# Designing an antibody against a DUF4304 protein

A site that mixes charged and oily groups poses an awkward chemical problem. Covering its nonpolar side chains releases water favorably, but any charge buried along with them needs a new partner to replace the water it loses. The target here, a DUF4304 domain-containing protein from Micromonospora, presented such a mixture across helices, strands and loops.

The target sequence: MGDVRATYRAMLRDDIAPALRALGFSSRYSLPDPESWALLGFQSSRFNTSESLTFTVNLCAVSRLVWESRRREQGHLPEKPSPRTFYGHFVWSCRLGHVMPVDKDVWWNLDEDAEAKGVASEVVAAISAYGLPSLRERL

The starting antibody Fv: VH: QVQLQESGPGLVKPSETLSLTCTVSGFSVSESSMHWVRQAPGKGLEWLGVITLTGKPYYNTPFTSRLTISVDTSKNQFSLKLSSVTAADTAVYYCARRKHWALAHWGQGTLVTVSS VL: EIVLTQSPDFQSVTPKEKVTITCRASQSEVFDVHWYQQKPDQSPKLLIKHISSLESGIPSRFSGSGSGTDFTLTINSLEAEDAATYYCQQTDVYPLTFGQGTKLEIK

Computed backbone of the complex, before any changes:
């Protein structure tokens, strides 16, 4: 029912989150900055099963001043942007694969527990090499 | 103290390659992307391009075939090469540091004249 | 490609007067602009980022505003040292673009 899903949650908690904290991300994967929101988020496919899960990484950034201006116009916007939501062009947003050399949508696959550390290592490497610099570009 | 200093030859012959270096101090070129902007005599500012922190270049449309921007992290330097120059490329060339979307810090600029 | 059109191109102004410079973006993808001052024989200097946020050390007589694709730089009570060319810039869409500039001279 959720064996690979439990594996995925454990991989995020145990393998990915500590590595991202070491790269300077706070909880919920934001880069602290006094003038900007810069975040990443994980998204699993709606087509996942208990035996096969795919997921990707979303990036977003916007100045706090621009974000607060839009919040005054649209009272339902949250305190900070969600990397899973498209807000239109006033928030820079991108899938991690599109800032990688392949320049296309990239998803990782998780079929069994033994893959988790290897998959986590690949994801962290891609974030470190391409995701983090893309967010820093906006800081 | 952040400082940017452009350097290179002031005179370049037509059809040759213009090469400039921006030397950076007060921060690492790995922390902020550096942009090239030029200004022909008596004219406005023209954005040329950038190599972003991921290594992906973006060049202004007229320059896509002639322009190369590169980074040397060991020397803390940022470079521009513009091939096949003509008199229309005579300008003051600036390097500028992007911070919080804006070009916050600028070099002093260097005049490059393209002439026989 | 985004075109930023400034108005006026040139203005001769008496000290202590209020000056307004406008910048219009050609497309709604532009929601944010920055303003630069360039004095003769000097590099551009960032004055205002994100429409209205003054950079450190910039006098309070400078202000910025914007609505839709129309953005404004205002100088309240012009000083002689404000004689310069002013540029707006967008950084929302590559390629980055500048307005054509507005030259202010002191009478």
């Amino acid at each position: 029912m959720g064996d690979v899903r439990a594996t995925y949650r454990a991989m995020l908690r145990d393998d990915i989150a500590p590595a991202l904290r070491a790269l300077g991300f706070s909880s919920r994967y934001s880069l602290p900055d006094p003038e900007s929101w810069a975040l990443l988020g994980f998204q699993s496919s709606r087509f996942n099963t208990s035996e096969s899960l795919t997921f990707t990484v979303n990036l977003c950034a916007v100045s706090r001043l621009v974000w607060e201006s839009r919040r005054r116009e649209q009272g339902h916007l949250p305190e900070k942007p969600s990397p899973r939501t498209f807000y239109g062009h006033f928030v820079w947003s991108c899938r991690l694969g599109h800032v990688m050399p392949v320049d296309k949508d990239v998803w990782w696959n998780l079929d069994e527990d033994a893959e988790a550390k290897g998959v986590a290592s690949e994801v962290v490497a891609a974030i470190s090499a391409y995701g983090l610099p893309s967010l820093r570009e906006r800081l | 103290q952040v400082q940017l200093q452009e350097s290179g030859p002031g005179l370049v012959k037509p059809s040759e390659t213009l090469s400039l270096t921006c030397t950076v101090s007060g921060f690492s070129v790995s922390e902020s992307s550096m942009h090239w902007v030029r200004q022909a005599p008596g004219k406005g500012l023209e954005w040329l391009g950038v190599i972003t922190l991921t290594g992906k270049p973006y060049y202004n449309t007229p320059f896509t075939s002639r322009l190369t921007i590169s980074v040397d992290t060991s020397k803390n330097q940022f470079s521009l090469k513009l091939s096949s120059v003509t008199a229309a490329d005579t300008a003051v060339y600036y390097c500028a540091r992007r911070k919080h979307w804006a070009l916050a810090h600028w070099g002093q600029g260097t005049l490059v004249t393209v002439s026989s | 490609e985004i075109v930023l059109t400034q108005s006026p191109d040139f203005q001769s102004v008496t000290p202590k007067e209020k000056v307004t410079i406008t910048c219009r973006a050609s497309q709604s993808e532009v929601f944010d602009v920055h303003w630069y001052q360039q004095k003769p024989d000097q590099s551009p200097k960032l004055l205002i980022k994100h429409i209205s946020s003054l950079e450190s050390g910039i006098p309070s007589r400078f202000s910025g505003s914007g609505s839709g694709t129309d953005f404004t730089l205002t100088i309240n009570s012009l000083e002689a040292e404000d004689a310069a060319t002013y540029y707006c810039q967008q950084t929302d869409v590559y390629p980055l673009t500048f307005g054509q500039g507005t030259k202010l001279e002191i009478k």

All structures and binding effects below were predicted by computer, not measured in a laboratory. HC and LC mark the binder's heavy- and light-chain residues, and residues with neither label belong to the target. Numbering runs sequentially along each chain.

At the start, HC S33, HC T52, HC L53 and HC R98 surrounded the target's E137, while HC W101 lay against the strand from A61 to S63. LC F31 met V66, H89 and F90, and LC K49 formed a salt bridge with E35.

## 1. HC T54->I

The prediction was that HC T54->I strengthened binding. In CDR-H2, the threonine had rested against P133 and S134. Isoleucine kept P133 and exchanged S134 for V99 and Y130. These neighbors offered a largely nonpolar surface, which probably suited a hydrocarbon side chain better than a hydroxyl. The mutation was carried forward.

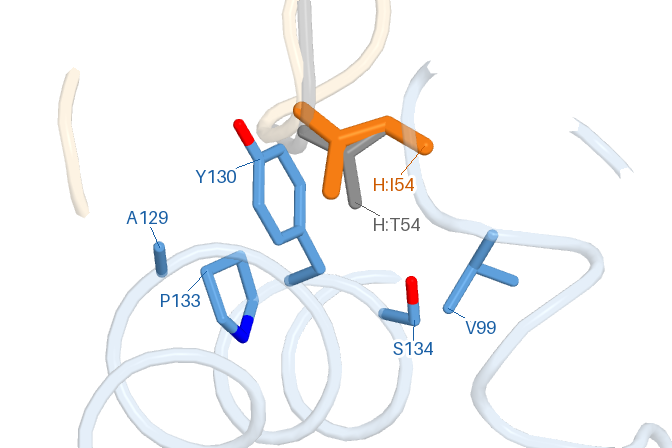
HC T54->I near V99, Y130 and P133, with the old side chain gray, the new one orange and target residues blue. Only one of the repeated predictions is pictured each time, with dashes for its possible hydrogen bonds; the description keeps to bonds found in a majority of the models.

## 2. HC K99->V, HC H100->W, LC F31->A, LC K49->R

Predicted binding after these four mutations deteriorated sharply, and the mutant could not be placed reliably on the target. HC H100 had hydrogen-bonded to D33 and leaned on E35 and L139, whereas HC K99 only grazed L139. LC F31 had covered H89 and F90, and LC K49 had paired with E35. Lost aromatic packing or crowding near E35 could have been responsible. None of the mutations was kept.

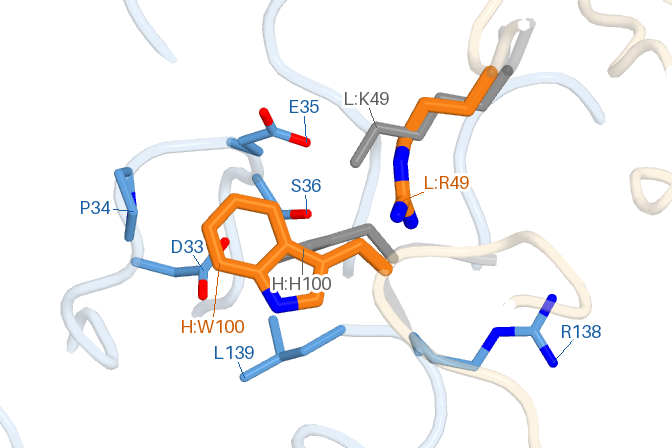
HC H100->W and LC K49->R near the target's D33, E35 and L139.

## 3. HC L53->N

Given HC L53->N, the expected binding was greatly diminished. This CDR-H2 leucine had lain against P133, R136 and E137, with its backbone hydrogen-bonded to E137. Asparagine gave no dependable complex. Although similar in size, its polar amide was probably a poor substitute for leucine's fit against proline and the carbon stems of the charged residues. Leucine stayed.

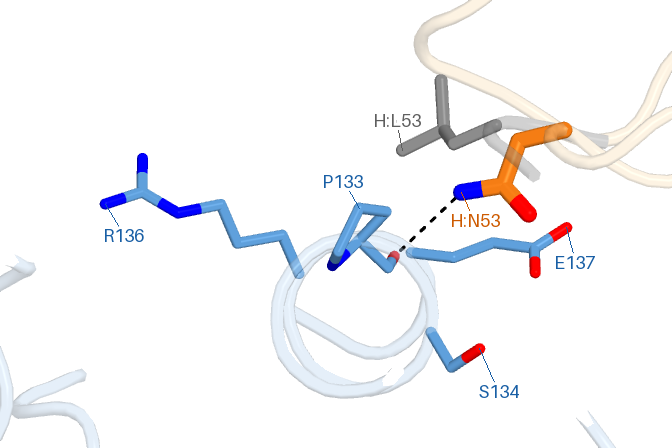
HC L53->N beside the target's P133, R136 and E137.

## 4. HC I54->L

The computed call for HC I54->L was a large loss of binding. Isoleucine had fitted against V99, Y130 and P133, but its isomer yielded no trustworthy binding geometry. Leucine branches one carbon farther from the backbone, so shape seemed to matter beyond hydrophobicity alone. Isoleucine was retained.

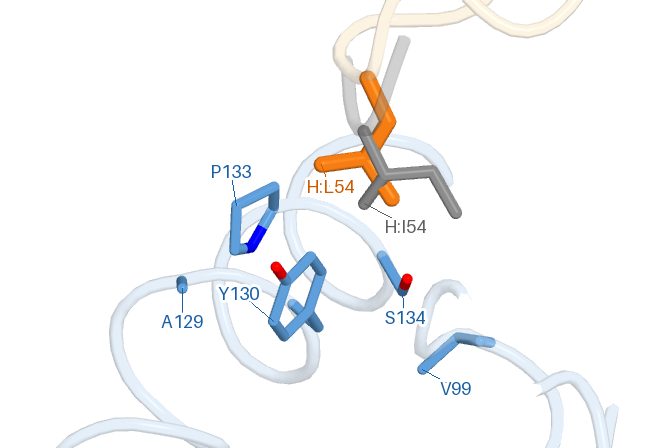
HC I54->L beside the target's V99, Y130 and P133.

## 5. HC K56->R, LC E29->D, LC F31->Y

This mutant was predicted to be a stronger binder than the best design so far. HC K56 had only brushed D103, whereas the arginine hydrogen-bonded to the backbone of H98. In CDR-L1, LC Y31 preserved the aromatic contacts with H89 and F90 and also reached R70. Neither acid at LC position 29 made steady contact. Elsewhere, HC W101 gained a main-chain hydrogen bond with the backbone of R138.

Arginine's guanidinium and tyrosine's extra reach were both plausible contributors, although neither was tested alone. All three mutations were carried forward.

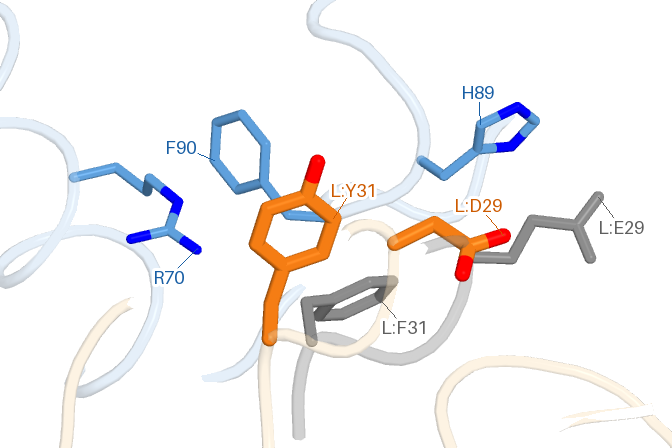
LC F31->Y and LC E29->D with the target's R70, H89 and F90.

## 6. HC R98->Y, LC S53->A, LC V93->R

The prediction was that these mutations left binding about the same. By this stage HC R98 in CDR-H3 only skimmed E137 and L139, and the tyrosine settled against E137. LC position 53 stayed at the fringe of L65, and LC R93 brushed H89 where valine had made no lasting contact. These modest changes may have been neutral or may have offset one another. They were not adopted.

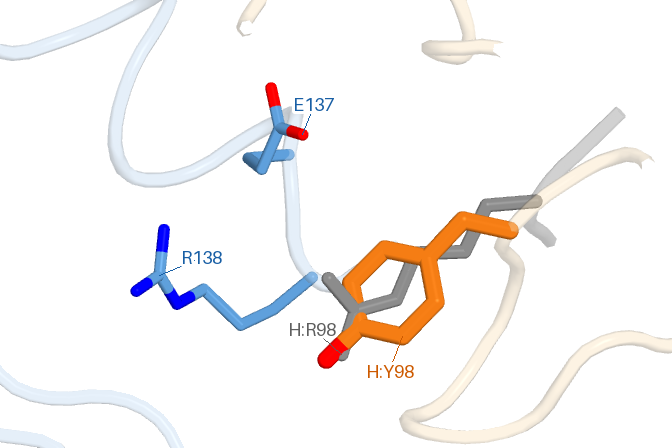
HC R98->Y beside the target's E137 and R138.

## 7. HC T52->S, LC Y31->K, LC H50->A

Modelled binding after these mutations deteriorated greatly. Serine at HC position 52 loosened threonine's contact with E137, and alanine at LC position 50 gave up histidine's packing against S63 and L65. LC K31 met V66 and F90, hydrogen-bonding to the F90 backbone, but lost R70 and H89. Hydrogen bonds around CDR-H3 also rearranged. Removing a methyl group and two rings probably cost more packing than the new bonds repaid, and the mutant was dropped.

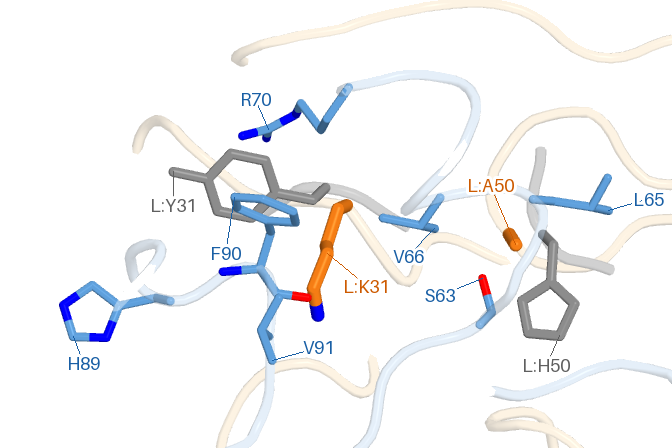
LC Y31->K and LC H50->A near the target's S63, L65, V66, R70 and F90.

## 8. HC L53->I, LC V33->L, LC D92->S

Given these mutations, much weaker binding was expected. HC I53 retained leucine's contacts, LC position 33 remained off the interface, and LC S92 merely grazed H89, so the local contacts explained little. Farther away, HC I54 lost Y130, HC H100 lost its hydrogen bond to E35, and HC R98 approached the like-charged R138. The fit may have shifted unfavorably despite a new salt bridge from HC R56 to D103. Nothing was carried forward.

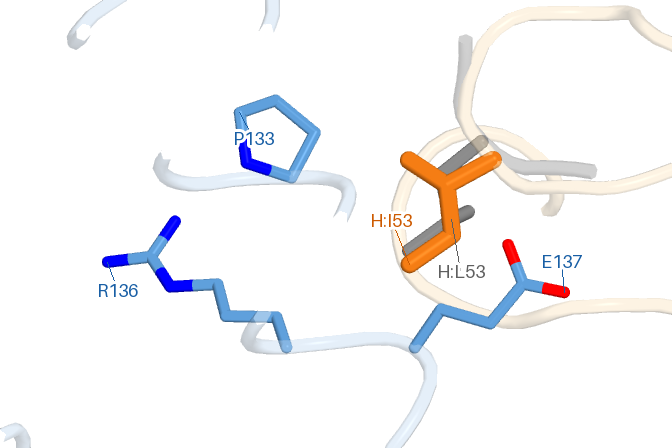
HC L53->I beside the target's P133, R136 and E137.

## 9. HC K99->W, HC H100->N, LC Y31->L, LC Y94->R

The computed call for this set was a heavy loss, with no credible bound arrangement. HC K99 and HC H100 had both contacted L139, and the histidine had hydrogen-bonded to D33 and E35. LC Y31 had spanned R70, H89 and F90, while LC Y94 lay at the edge of E137. Replacing three rings and inserting a bulky indole may have spoiled the fit in several places. The set was discarded.

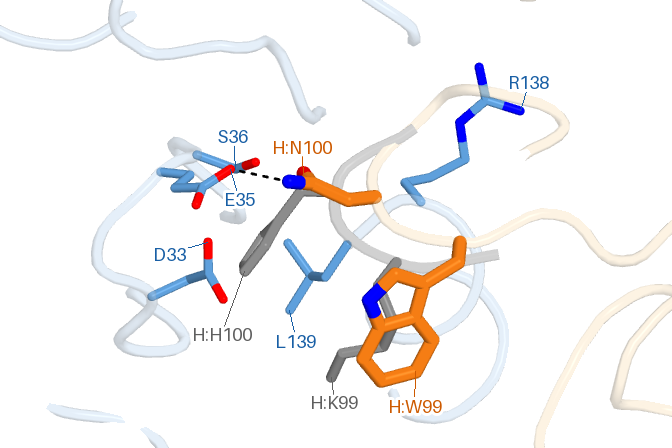
HC H100->N and HC K99->W near the target's D33, E35 and L139.

## 10. HC L53->Y, HC R56->E, LC D32->E

This mutant was predicted to bind far more weakly than the best design so far, and its position on the target was unresolved. Tyrosine may have been too large for leucine's place against P133, R136 and E137. Glutamate could not donate arginine's hydrogen bond to the H98 backbone and might have repelled D103. The longer acid at LC position 32 could also have disturbed the contact with V66. None was retained.

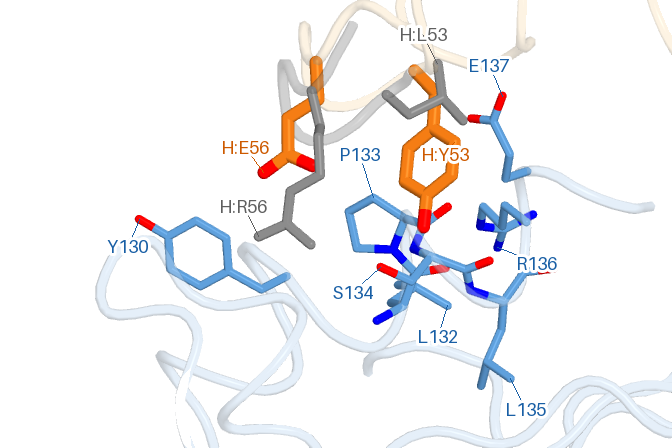
HC L53->Y and HC R56->E, laid onto the earlier design's pose, with the target's P133, R136 and E137.

## 11. HC R56->L, LC Y31->F, LC D32->I, LC Y94->D

The prediction was that these mutations weakened binding severely, and no reliable complex emerged. HC L56 lacked a side-chain donor for the H98 backbone, LC F31 lacked the hydroxyl of the tyrosine that had reached R70, and LC I32 altered the partner of V66. LC D94 may also have put a negative charge near E137. The causes could not be separated, and the set was rejected.

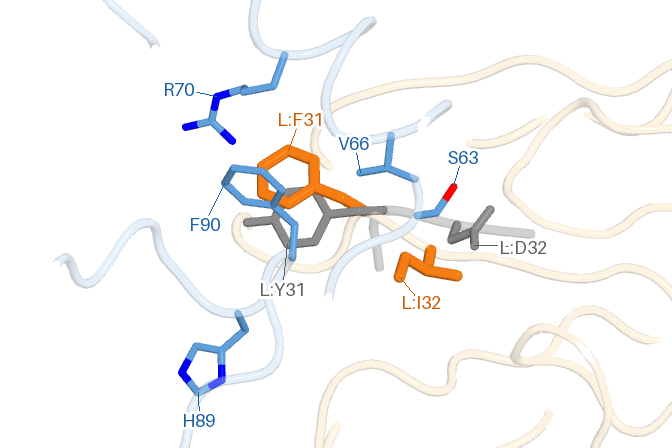
LC Y31->F and LC D32->I near the target's V66, R70, H89 and F90.

## 12. HC R98->Y, HC L103->F, LC S53->A, LC D92->I

Predicted binding after these mutations improved. HC Y98 lay against E137 and R138, where arginine had made only glancing contact with the target. In CDR-L3, LC I92 covered H89 and F90, which aspartate had not engaged. HC position 103 stayed off the target, and LC position 53 remained marginal. LC D29 gained packing and a hydrogen bond with H89 as LC Y31 released it. HC R56 formed a salt bridge with D103, while HC H100 lost its bond to D33.

HC R98->Y and LC S53->A had brought no net gain in mutant 6. That hinted at a role for nonpolar LC I92 against the target's rings, or an indirect effect of HC F103, without isolating either. All four were carried forward.

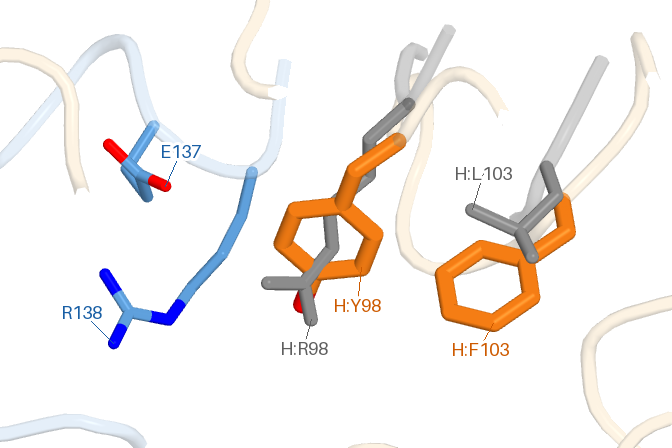
HC R98->Y and HC L103->F with the target's E137 and R138.

## 13. HC S33->H

Given HC S33->H, the expected binding was sharply diminished. Histidine preserved this CDR-H1 position's hydrogen bond to E137 and even added packing. However, HC T52 lost E137, and HC L53 lost both R136 and its backbone bond to E137. The ring probably displaced its neighbors, at a cost that new contacts elsewhere did not cover. Serine stayed.

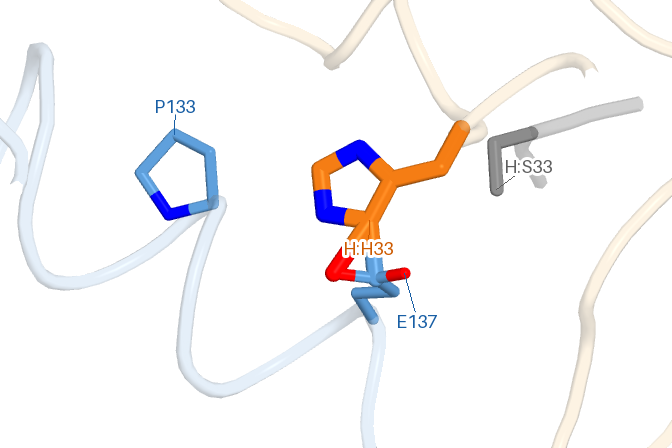
HC S33->H beside the target's P133 and E137.

## 14. HC S33->I, HC L53->I, HC R56->K, HC K99->T

The computed call for this combination was a large loss. HC I33 touched E137 without serine's hydrogen bond, and HC I53 packed against P133 instead of R136 and E137. HC K56 held H98 and D103 but lost arginine's contacts with V99 and M100. HC T99 gave up a hydrogen bond to the L139 backbone, and the main-chain bonds from HC H100 and HC W101 to R138 disappeared. This thinner polar network was a likely cause, and the mutant was set aside.

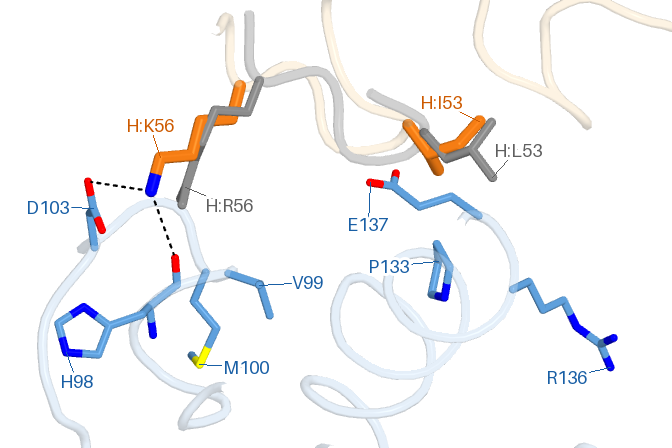
HC R56->K and HC L53->I near the target's H98, M100, D103, P133 and E137.

## 15. HC I54->L, HC W101->Y, LC Y31->R, LC D32->T

This mutant was modelled as a far weaker binder than the best design so far. HC Y101 hydrogen-bonded to the backbone of V62 and S63 but lost tryptophan's hold on A61 and R138. LC R31 paired with E73, yet brought a positive charge close to R70, tyrosine's former hydrogen-bond partner. HC L54 and LC T32 kept their predecessors' contacts, while HC Y98 lost its packing and HC R56 its salt bridge. The smaller ring and the repulsion may both have contributed. None of these mutations was kept.

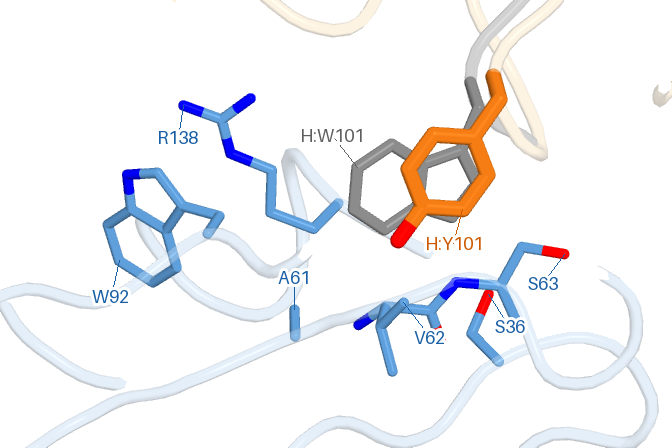
HC W101->Y near the target's A61, V62, S63 and R138.

## 16. LC D29->E, LC Y31->F, LC A53->V

The prediction was that these mutations weakened binding. LC D29 had fitted against G88 and H89 and hydrogen-bonded with H89 and the F90 backbone, but the longer glutamate kept only packing against H89. LC F31 met V66, H89 and F90 and, lacking a hydroxyl, lost the bond to R70. LC V53 gained contact with L65, apparently too little compensation. The mutant was not adopted.

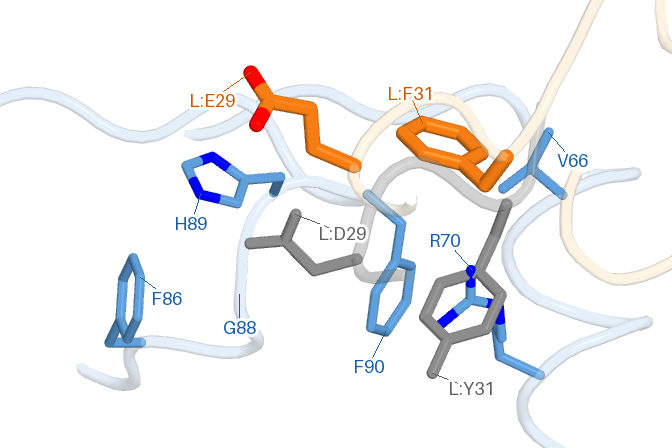
LC Y31->F and LC D29->E near the target's R70, G88, H89 and F90.

## The best design and what the target favored

Mutant 12 was the best overall, with a confidently modelled interface and far better predicted binding than the start. It carried HC T54->I, HC K56->R, HC R98->Y, HC L103->F, LC E29->D, LC F31->Y, LC S53->A and LC D92->I.

Its sequence: VH: QVQLQESGPGLVKPSETLSLTCTVSGFSVSESSMHWVRQAPGKGLEWLGVITLIGRPYYNTPFTSRLTISVDTSKNQFSLKLSSVTAADTAVYYCARYKHWAFAHWGQGTLVTVSS VL: EIVLTQSPDFQSVTPKEKVTITCRASQSDVYDVHWYQQKPDQSPKLLIKHISALESGIPSRFSGSGSGTDFTLTINSLEAEDAATYYCQQTIVYPLTFGQGTKLEIK

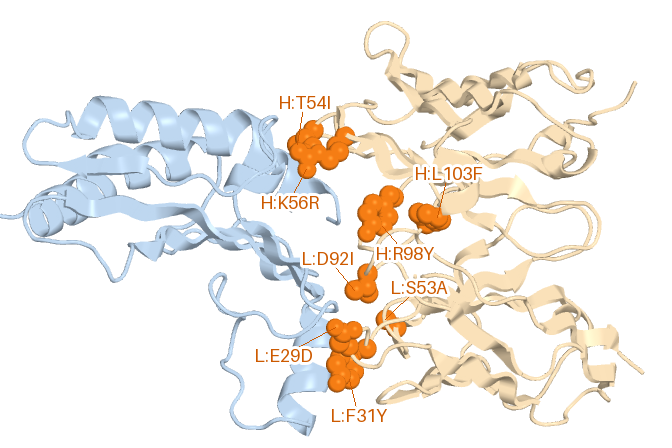
The whole final complex, with the target pale blue, the binder pale orange and side chains that differ from the start as orange spheres.

Around E137, the predictions favored a small hydrogen-bonding residue, HC S33, with close packing from HC T52 and HC L53. The patch of V99, Y130 and P133 favored nonpolar, beta-branched HC I54, the only gain traced to a single mutation.

Support for the other positions came from combinations. The favored design used HC R56 to reach backbone groups and D103, aromatic HC Y98, HC H100 and HC W101 around the target's C-terminus and neighboring strand, and LC K49 opposite E35. Near R70, H89 and F90, it combined the short acid LC D29, the hydroxyl-bearing ring of LC Y31 and nonpolar LC I92.

The predictions disfavored bulk at HC position 33 and every mutant that replaced HC L53 or HC I54, even with an isomer. They also disfavored combinations that stripped rings from the interface or brought like charges together.